# Reviewing an antibody Fv against a Polyporaceae galactose-binding like protein

An N-terminal methionine stands out in the largely polar site on this target, the galactose-binding like protein from Polyporaceae. The site also includes a strand of charged residues and serines, and a loop rich in asparagine and serine. All complexes discussed here were modeled, and the binding outcomes are predictions drawn from them.

Target sequence: MGAIIVVNSSSSPIHVFVSKYSNSNGSDEWFTIAPGKRDSWSRNGWELVAFKNANDTDRAGKYVPVNTEVVFTDFARIAVN

Starting Fv: VH: EVQLVQSGAEVKKPGESLKISCKGSGYTFTDYYMHWVRQAPGQRLEWMGSIDTDDGKPAYNQKFKDRFVFSLDTSVSTAYLQISSLKAEDTAVYYCARDDGRNRLYWGQGTTVTVSS VL: DIQMTQSPSSVSASVGDRVTITCSASQGSGSLLNWYQQKPGKAPKLLIYHDDNLESGVPSRFSGSGSGTDFTLTISSLQPEDFATYYCQYIYLSDYTFGGGTKLEIK

Modelled complex:
């Protein structure tokens, strides 16, 4: 069991959802990551990482394995490291 | 209120076995990984591994792959640590800790194990 | 294998002092560091998570900084209840490694 890390390298808050394909039940809440901050999810496999802005007018997603760092710069530039 | 309540202190002799319980309450037990952490007297915390509380699949730190077994009884929201063939160096406090899904640990009160002849 | 070096191993300080504790990892871009406080006979308690985020209910005199391999816990003005042992925890590639601890004692 490891981590999926999401980094907000933008100047705005972003809302992030990480799926639970590797877990059964639990909270699949949207979390807010402030500019320049990072957050982490405990996972054991491949998960969808979804992004939206506060007004819900832009969306993006990436499907990533555990122990991945996902760096959000803007909705067209999301790096998977 | 989220709580982890562990079984009481154990005094054992070398060669015996024991099983520590960790009962979770105030949350859905099967939604969160459970970790086990050892602390020998005067020493650092050592991560022993974790168990997926939904499917029961453990993941051990390589140091603890022998004689240490993680298990569950999800019907009573309880995780177990079993230690076989006890040695004097197994003397420690053993903690369970709930992972909140965001790589943050919230700990039980600990179980003191003393192994002496 | 990840090696964590936590320093100092102990520090003697007075109420009101500023204290700095460091942790360094041997590897690890793409990692996380948490800080825990442990009082004698008690379980560890989360203070700082994901490098620099203050856990709910933790006084603002505690702060975390750093990234990558080098991290700092700072207590800006010690209070009597802050005398404890502090542990960093480094999370990298499914390994959860604790630092050696820093015992903070009354001078």
């Amino acid at each position: 069991m490891g981590a999926i890390i999401v980094v907000n390298s933008s100047s705005s808050p972003i809302h992030v959802f990480v799926s639970k394909y590797s877990n059964s039940n639990g909270s699949d809440e949207w979390f807010t990551i402030a500019p320049g901050k990072r957050d982490s999810w405990s996972r054991n496999g491949w998960e969808l990482v979804a992004f939206k802005n506060a007004n819900d007018t832009d969306r993006a997603g990436k499907y990533v394995p555990v122990n991945t760092e996902v760096v959000f710069t803007d909705f067209a530039r999301i790096a998977v490291n | 209120e989220v709580q982890l309540v562990q079984s009481g202190a154990e005094v054992k002799k070398p060669g015996e076995s024991l099983k520590i319980s960790c009962k979770g309450s105030g949350y859905t037990f099967t939604d969160y990984y459970m970790h086990w952490v050892r602390q020998a007297p005067g020493q650092r915390l050592e991560w022993m591994g974790s168990i997926d509380t939904d499917d029961g699949k453990p993941a051990y730190n390589q140091k603890f792959k022998d004689r240490f077994v993680f298990s569950l009884d999800t019907s009573v929201s309880t995780a177990y640590l079993q230690i076989s063939s006890l040695k004097a160096e197994d003397t420690a406090v053993y903690y369970c800790a709930r992972d909140d899904g965001r790589n943050r640990l919230y700990w039980g009160q600990g179980t003191t194990v003393t192994v002496s002849s | 294998d990840i090696q964590m070096t936590q320093s100092p191993s102990s520090v003697s300080a007075s109420v009101g002092d500023r204290v700095t504790i460091t942790c360094s990892a041997s590897q690890g871009s793409g990692s996380l560091l948490n800080w825990y406080q442990q009082k004698p006979g008690k379980a560890p308690k989360l203070l700082i998570y994901h490098d620099d985020n203050l856990e709910s209910g933790v006084p603002s005199r505690f702060s975390g900084s750093g990234s990558g391999t080098d991290f700092t816990l700072t207590i800006s003005s010690l209070q009597p209840e802050d005398f404890a042992t502090y542990y960093c925890q480094y999370i990298y590639l499914s390994d959860y490694t604790f630092g050696g601890g820093t015992k903070l004692e009354i001078k």

Numbering runs sequentially along each chain. Binder residues are labeled VH or VL, and unlabeled residues belong to the target.

At the start, VH Tyr33, VH His35 and VL Tyr96 lay against Met1. CDR-H3 engaged the strand from Asp39 to Ser42, while CDR-L2 formed salt bridges with Lys37 and Arg38.

## 1. VH R102T

VH R102T, in CDR-H3, was predicted to diminish binding. The arginine had rested on Phe31 and formed a salt bridge with Asp39. Threonine kept only the backbone hydrogen bond to Ser42, probably lacking the reach and charge for the rest. The starting design remained the current lead.

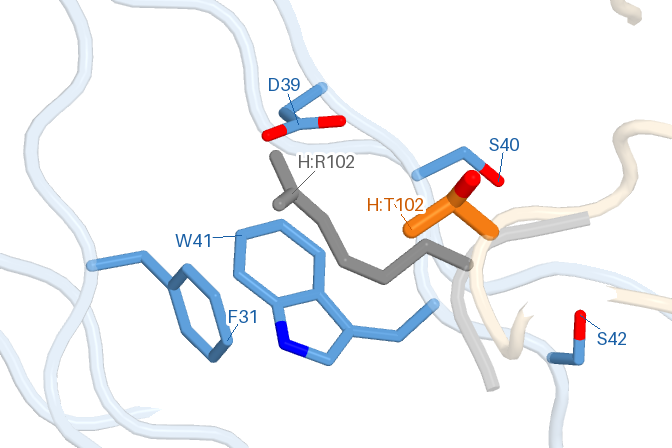
VH R102T near Phe31, Asp39 and Ser42, with the old side chain gray, the new one orange and target residues blue. Dashes in these pictures mark polar contacts in a single prediction; the discussion ignores those that don't recur across predictions.

## 2. VL L32V + S94G

Computed binding went up with VL L32V + S94G, and the pair was carried forward. In CDR-L1, valine retained leucine's packing on Ser40 but not on Ile5. In CDR-L3, glycine gave up serine's hydrogen bonds to Asn67. Meanwhile, VL His50 gained a hydrogen bond to the Ser40 backbone, and the VL Asp52 backbone bonded to Lys37. Reduced bulk may have let CDR-L2 settle against the strand.

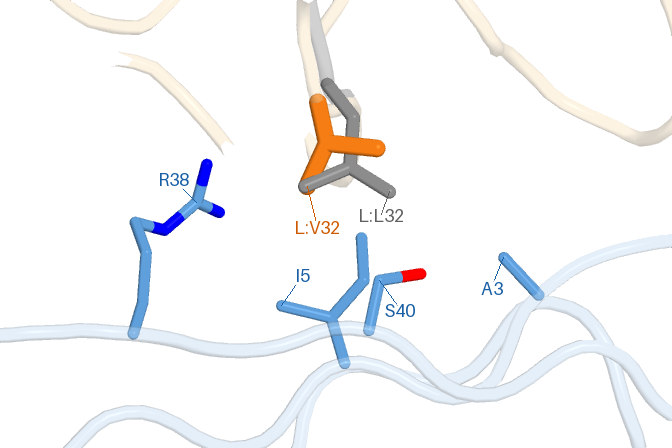
VL L32V beside Ile5, Arg38 and Ser40.

## 3. VH Y33L + G101L

VH Y33L + G101L ranked worse than the current lead. The CDR-H1 tyrosine had packed against Met1, Asn25 and Ser42 and hydrogen-bonded to Asn23 and Asn25, whereas leucine held only Met1. VH Leu101 added packing on Lys20 and a backbone hydrogen bond to Arg43, apparently without compensating. Neither mutation was kept.

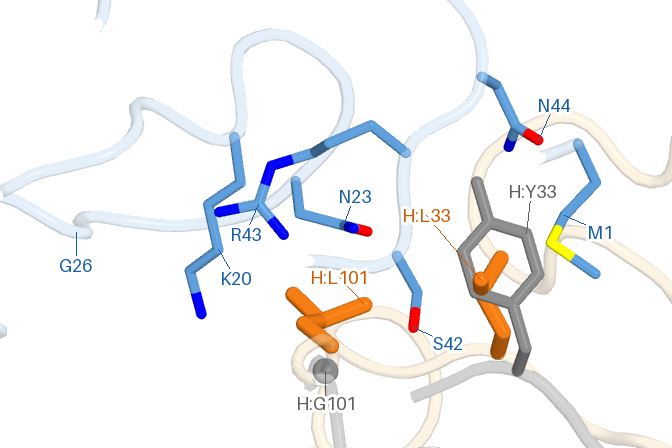
VH Y33L + G101L among Met1, Lys20, Asn23, Ser42 and Arg43.

## 4. VL G94S

The reversion VL G94S was predicted to be neutral, so glycine stayed. Serine recovered its hydrogen bonds to Asn67, while VH Tyr33 lost its packing on Ser42. This result points to VL L32V as the likelier source of the gain in step 2.

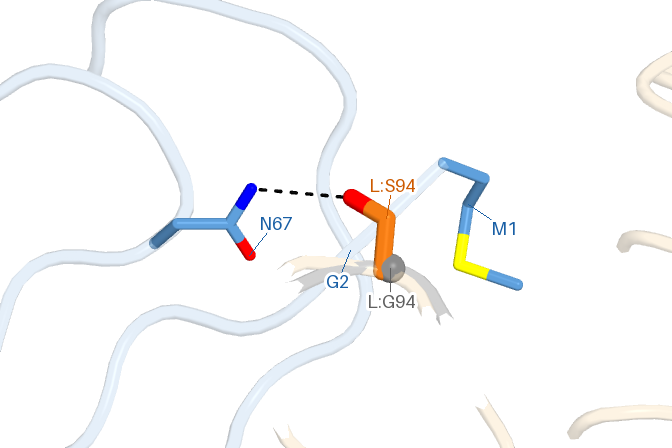
VL G94S near Met1, Gly2 and Asn67.

## 5. VL G30F

VL G30F, in CDR-L1, left computed binding about level and was not adopted. Glycine had scarcely reached the target, whereas phenylalanine lay against Glu69 and Asn81. These polar partners may offer an aromatic ring little hydrophobic reward.

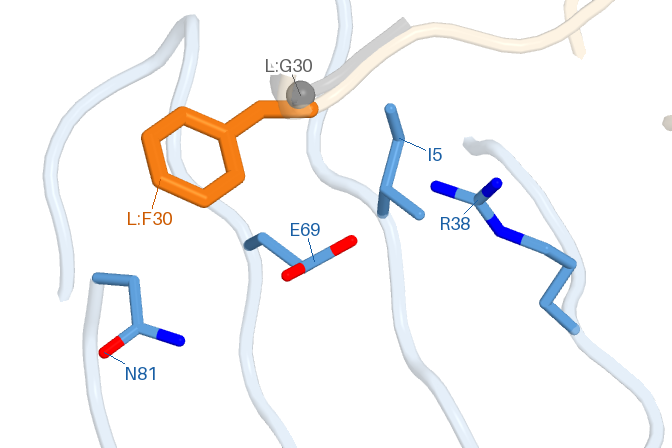
VL G30F with Ile5, Glu69 and Asn81.

## 6. VH D54Y + VH D99H + VL L93T

Combining VH D54Y + VH D99H + VL L93T produced a large predicted loss. In the current lead, VH Asp54 hydrogen-bonded to Ser24, VH Asp99 did so to Ser42, and VL Leu93 packed against Asn67. The variant could not be placed reliably on the target, leaving its contacts unknown. Rings may fit poorly where the small aspartates sat, but no single mutation can be blamed.

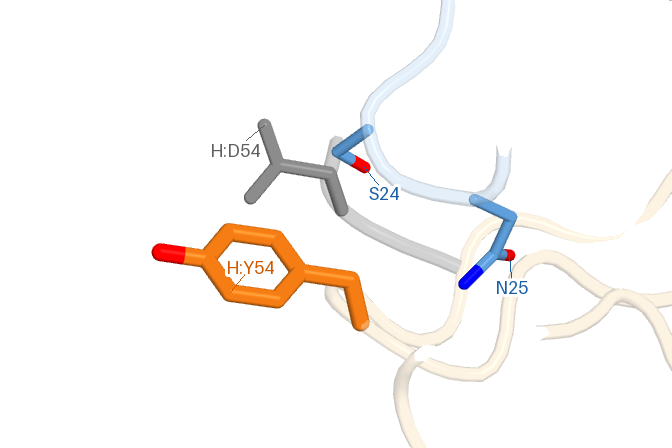
VH D54Y beside Ser24 and Asn25.

## 7. VH Y33L + VH R102S + VL N53Q

VH Y33L + VH R102S + VL N53Q was predicted to be strongly deleterious. No dependable binding geometry emerged. VL Asn53 had only grazed the strand, so removing the tyrosine from Met1 and the arginine from Asp39 seems the likelier cause, consistent with steps 1 and 3.

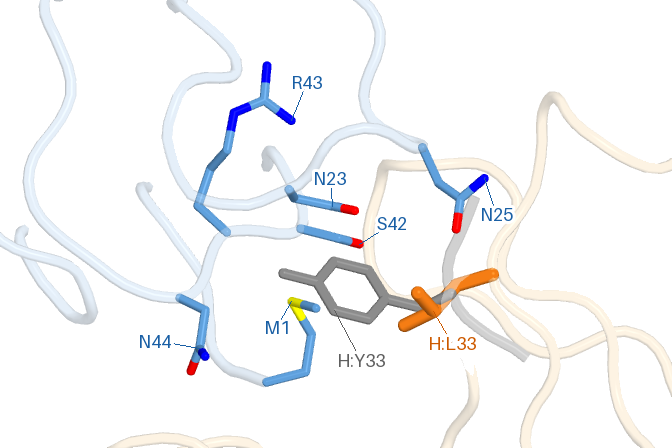
VH Y33L near Met1, Asn23, Asn25 and Ser42.

## 8. VH D54Y + VL V32F + VL D52W

Computed binding fell sharply with VH D54Y + VL V32F + VL D52W. VH Tyr54 lost the aspartate's hold on Ser24. VL Trp52 still lay against Lys37, but without the salt bridge or backbone hydrogen bond. VL Phe32 reached Ile5 as well as Ser40, as the original leucine had. The lost polar pairings plausibly outweighed the added packing, although the mutations were not separated.

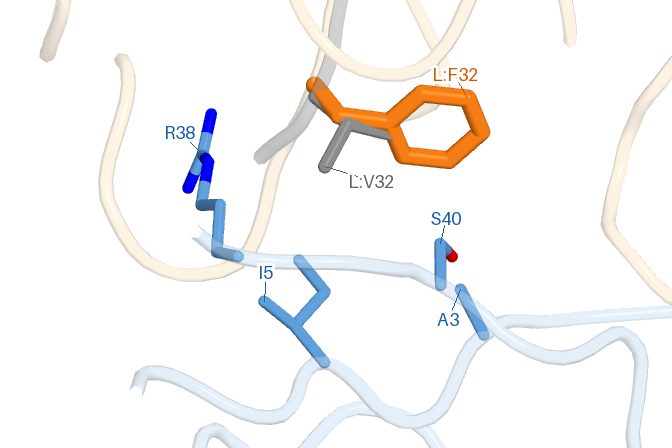
VL V32F beside Ala3, Ile5, Arg38 and Ser40.

## 9. VH Y33H + VH T53D + VL Y96W

VH Y33H + VH T53D + VL Y96W ranked far worse. Histidine kept Met1 and hydrogen-bonded to Asn44, but dropped tyrosine's contacts with Asn23, Asn25 and Ser42. In CDR-H2, VH Asp53 lost threonine's hydrogen bonds to Asn25, although other VH residues formed new ones. VL Trp96 stayed on Met1 and bonded to its backbone. The rearrangement around Asn25 may have been costly.

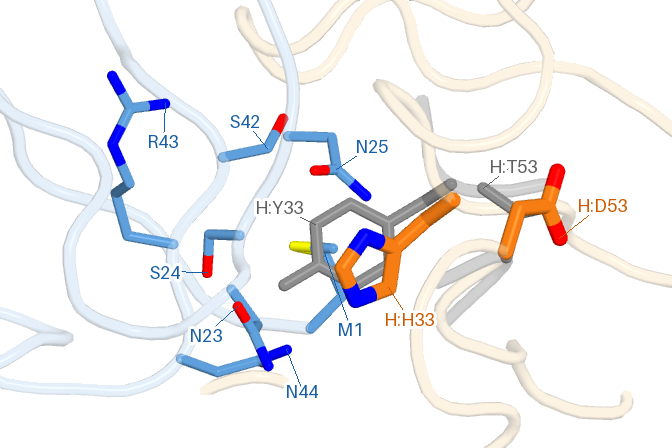
VH Y33H + T53D among Met1, Asn23, Asn25 and Asn44.

## 10. VH Y33H

On its own, VH Y33H gave a predicted loss. Histidine packed against Met1 and Asn25 and hydrogen-bonded to the latter, but missed Asn23 and Ser42. VH His35 and VL Tyr96 also came away from Met1, suggesting that the larger ring helped organize this cluster. The loss was milder than in step 9, so the other mutations there probably contributed.

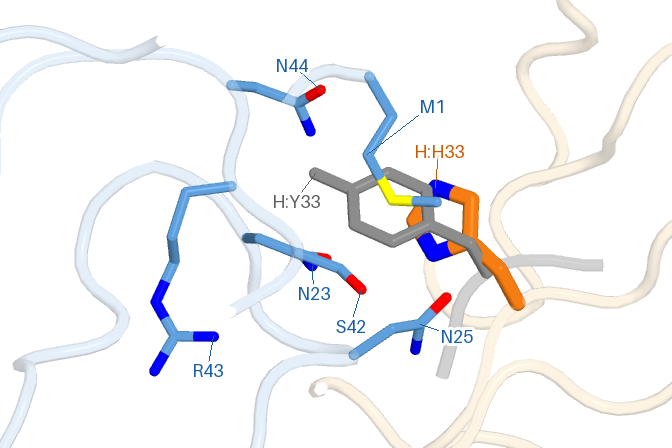
VH Y33H with Met1, Asn23, Asn25 and Ser42.

## 11. VL D52E

VL D52E made no appreciable difference to predicted binding, and aspartate was retained. Glutamate preserved the salt bridge to Lys37 while losing the packing and backbone hydrogen bond there. Charge seemed to matter more than exact length at this CDR-L2 position.

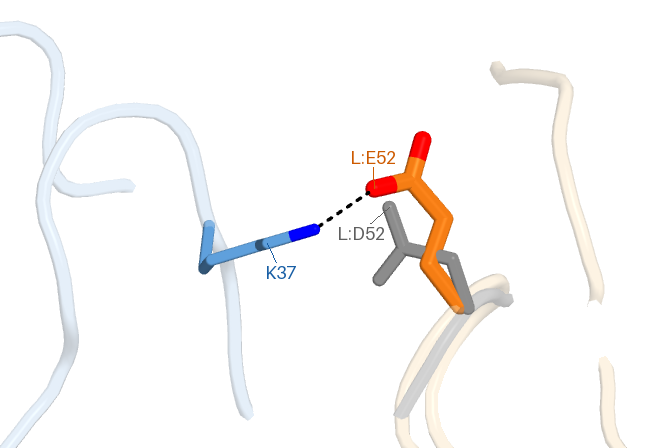
VL D52E next to Lys37.

## 12. VH Y33Q + VL L93H

With VH Y33Q + VL L93H, computed binding went down. Glutamine lay against Met1 and Asn25 but lacked tyrosine's hydrogen bonds and Ser42 contact. VL His93 packed on Asn67 as leucine had, making the missing VH ring the more plausible explanation. The design from step 2 remained the current lead.

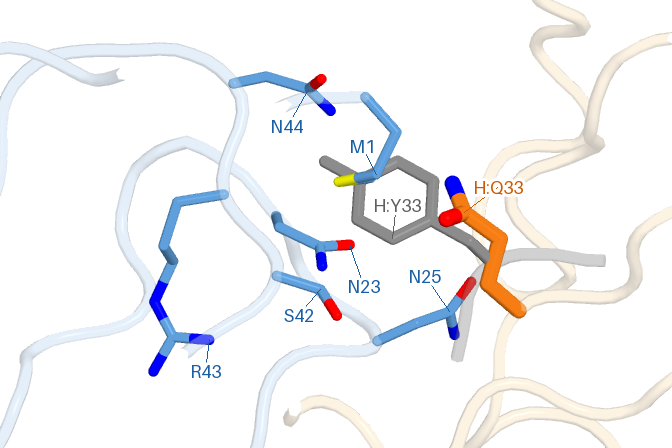
VH Y33Q near Met1, Asn25 and Ser42.

## 13. VL Y96R

VL Y96R, in CDR-L3, was predicted to boost binding and joined the current lead. Arginine kept tyrosine's packing against Met1 and added a hydrogen bond to the Gly2 backbone. Its long aliphatic stem and hydrogen-donating tip probably suit a methionine with accessible backbone next door. Elsewhere, VL Val32 gained packing on Arg38, while VH Arg102 lost its backbone bond to Ser42.

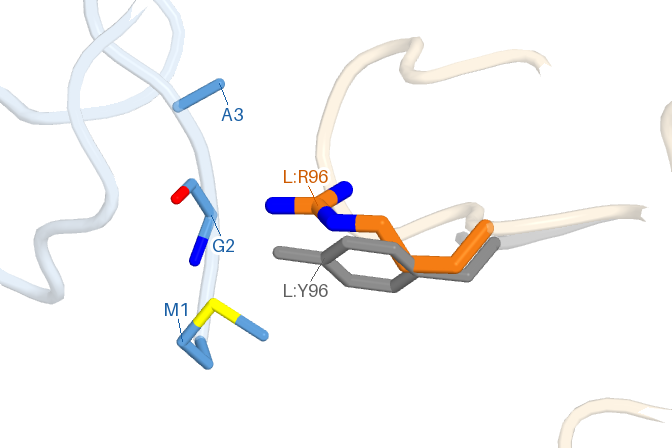
VL Y96R beside Met1, Gly2 and Ala3.

## 14. VH N103D

VH N103D ranked about the same, leaving the current lead unchanged. Aspartate preserved asparagine's hydrogen bonds to Ser40 and Ser42, lost the bond to the Trp41 backbone and added packing on Ser40. Serine hydroxyls can donate to either an amide or a carboxylate, which may explain this tolerance in CDR-H3.

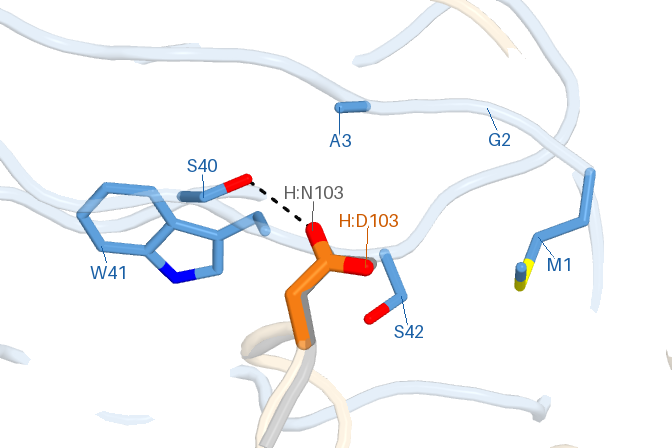
VH N103D along Ser40, Trp41 and Ser42.

## 15. VH D31Y + VH R102L + VL L93I

VH D31Y + VH R102L + VL L93I was predicted to diminish binding greatly. In CDR-H1, tyrosine forfeited aspartate's salt bridge with Lys20 and its backbone bond to Gly26. VH Leu102 still covered Phe31 and Trp41 but could not pair with Asp39. VL Ile93 touched Thr68 in addition to Asn67. With packing largely intact, the missing salt bridges were the likeliest cause.

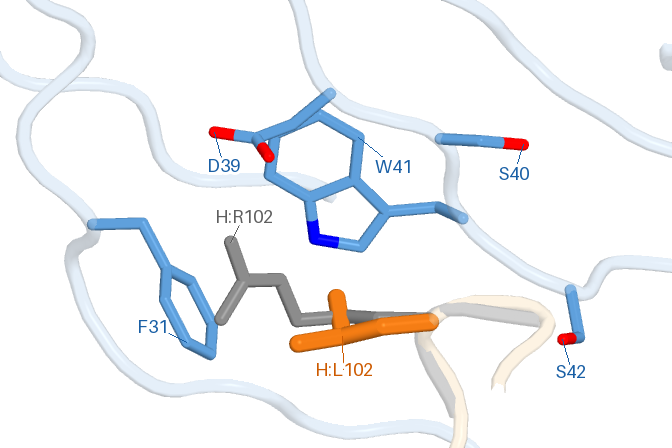
VH R102L with Phe31, Asp39 and Trp41.

## 16. VH Y33F + D55E + N103D

VH Y33F + D55E + N103D was predicted to be beneficial and became the current lead. Phenylalanine kept the packing on Met1, Asn25 and Ser42 and extended it to Arg43 and Asn44, though the backbone bond to Asn25 disappeared. VH Glu55 only brushed Asn23, where aspartate had made no steady contact. VH Asp103 stayed on Ser40 and Ser42, and VH Asp52 gained a hydrogen bond to Asn44. Since VH N103D alone had been neutral, the phenylalanine is a plausible contributor, but its effect was not isolated.

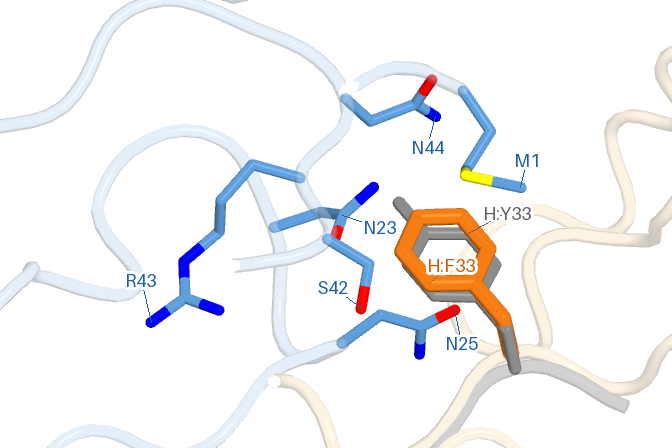
VH Y33F among Met1, Asn25, Ser42, Arg43 and Asn44.

## 17. VH D99P + VL I91S

VH D99P + VL I91S brought a steep predicted loss and was discarded. VH Asp99 had hydrogen-bonded to Ser42, while VL Ile91 had only skimmed Ala3, Ile5 and Ser40. The new complex was too uncertain to interpret. Proline removes the carboxylate and could distort CDR-H3, though the VL mutation may also have mattered.

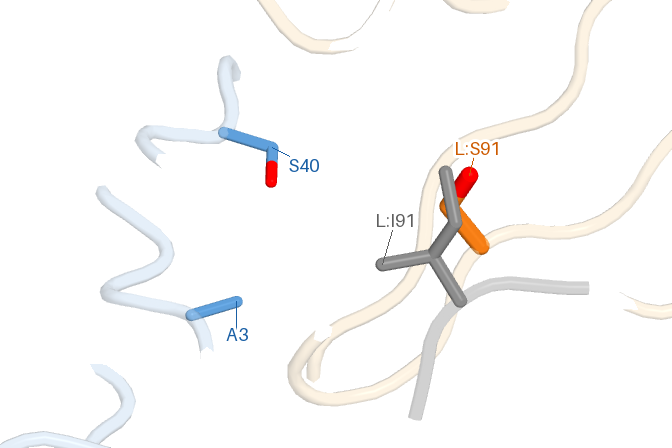
VL I91S near Ala3 and Ser40.

## 18. VL R96Y

The reversion VL R96Y ranked far worse, so arginine stayed. Tyrosine still packed against Met1 but lost the hydrogen bond to the Gly2 backbone. Contacts gained elsewhere with Met1, Lys37 and Asn67 evidently did not make up for the change, reinforcing step 13 in a different background.

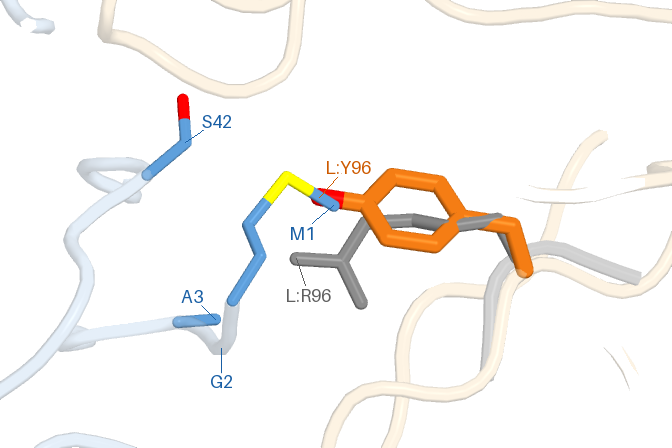
VL R96Y beside Met1, Gly2, Ala3 and Ser42.

## The final design

The best design came from step 16 and ranked far better than the start in predicted binding, with a confidently modeled interface. It carried VH Y33F + D55E + N103D and VL L32V + S94G + Y96R.

Final Fv: VH: EVQLVQSGAEVKKPGESLKISCKGSGYTFTDYFMHWVRQAPGQRLEWMGSIDTDEGKPAYNQKFKDRFVFSLDTSVSTAYLQISSLKAEDTAVYYCARDDGRDRLYWGQGTTVTVSS VL: DIQMTQSPSSVSASVGDRVTITCSASQGSGSVLNWYQQKPGKAPKLLIYHDDNLESGVPSRFSGSGSGTDFTLTISSLQPEDFATYYCQYIYLGDRTFGGGTKLEIK

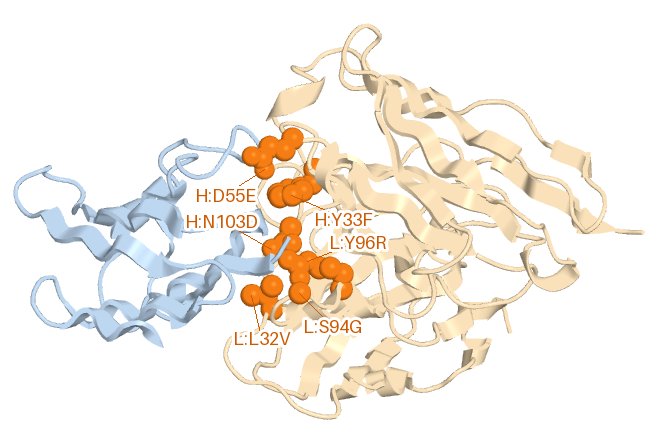
The final complex, with the target pale blue, the binder pale orange and side chains that differ from the start as orange spheres.

## What this target wants from a binder

Around Met1, the predictions favored a six-membered aromatic ring at VH 33, phenylalanine in the best design, and arginine at VL 96 to combine packing with a bond to the Gly2 backbone.

Along the strand, they favored VH Arg102 across Phe31, Trp41 and Asp39, with small hydrogen-bond acceptors facing the serines: aspartate at VH 99 and aspartate or asparagine at VH 103. Compact valine appeared to suit VL 32. The best design also paired acids at VH 31, VL 51 and VL 52 with Lys20, Arg38 and Lys37, respectively, and held the Asn23 to Asn25 loop through short polar residues at VH 52 to 54.

The predictions argued against histidine at VH 33, threonine at VH 102 and a return to tyrosine at VL 96. Leucine or glutamine at VH 33, and rings in place of contacting aspartates, also fared poorly, although only combinations tested them. Extra contacts at VL 30 and VL 94 brought no predicted gain.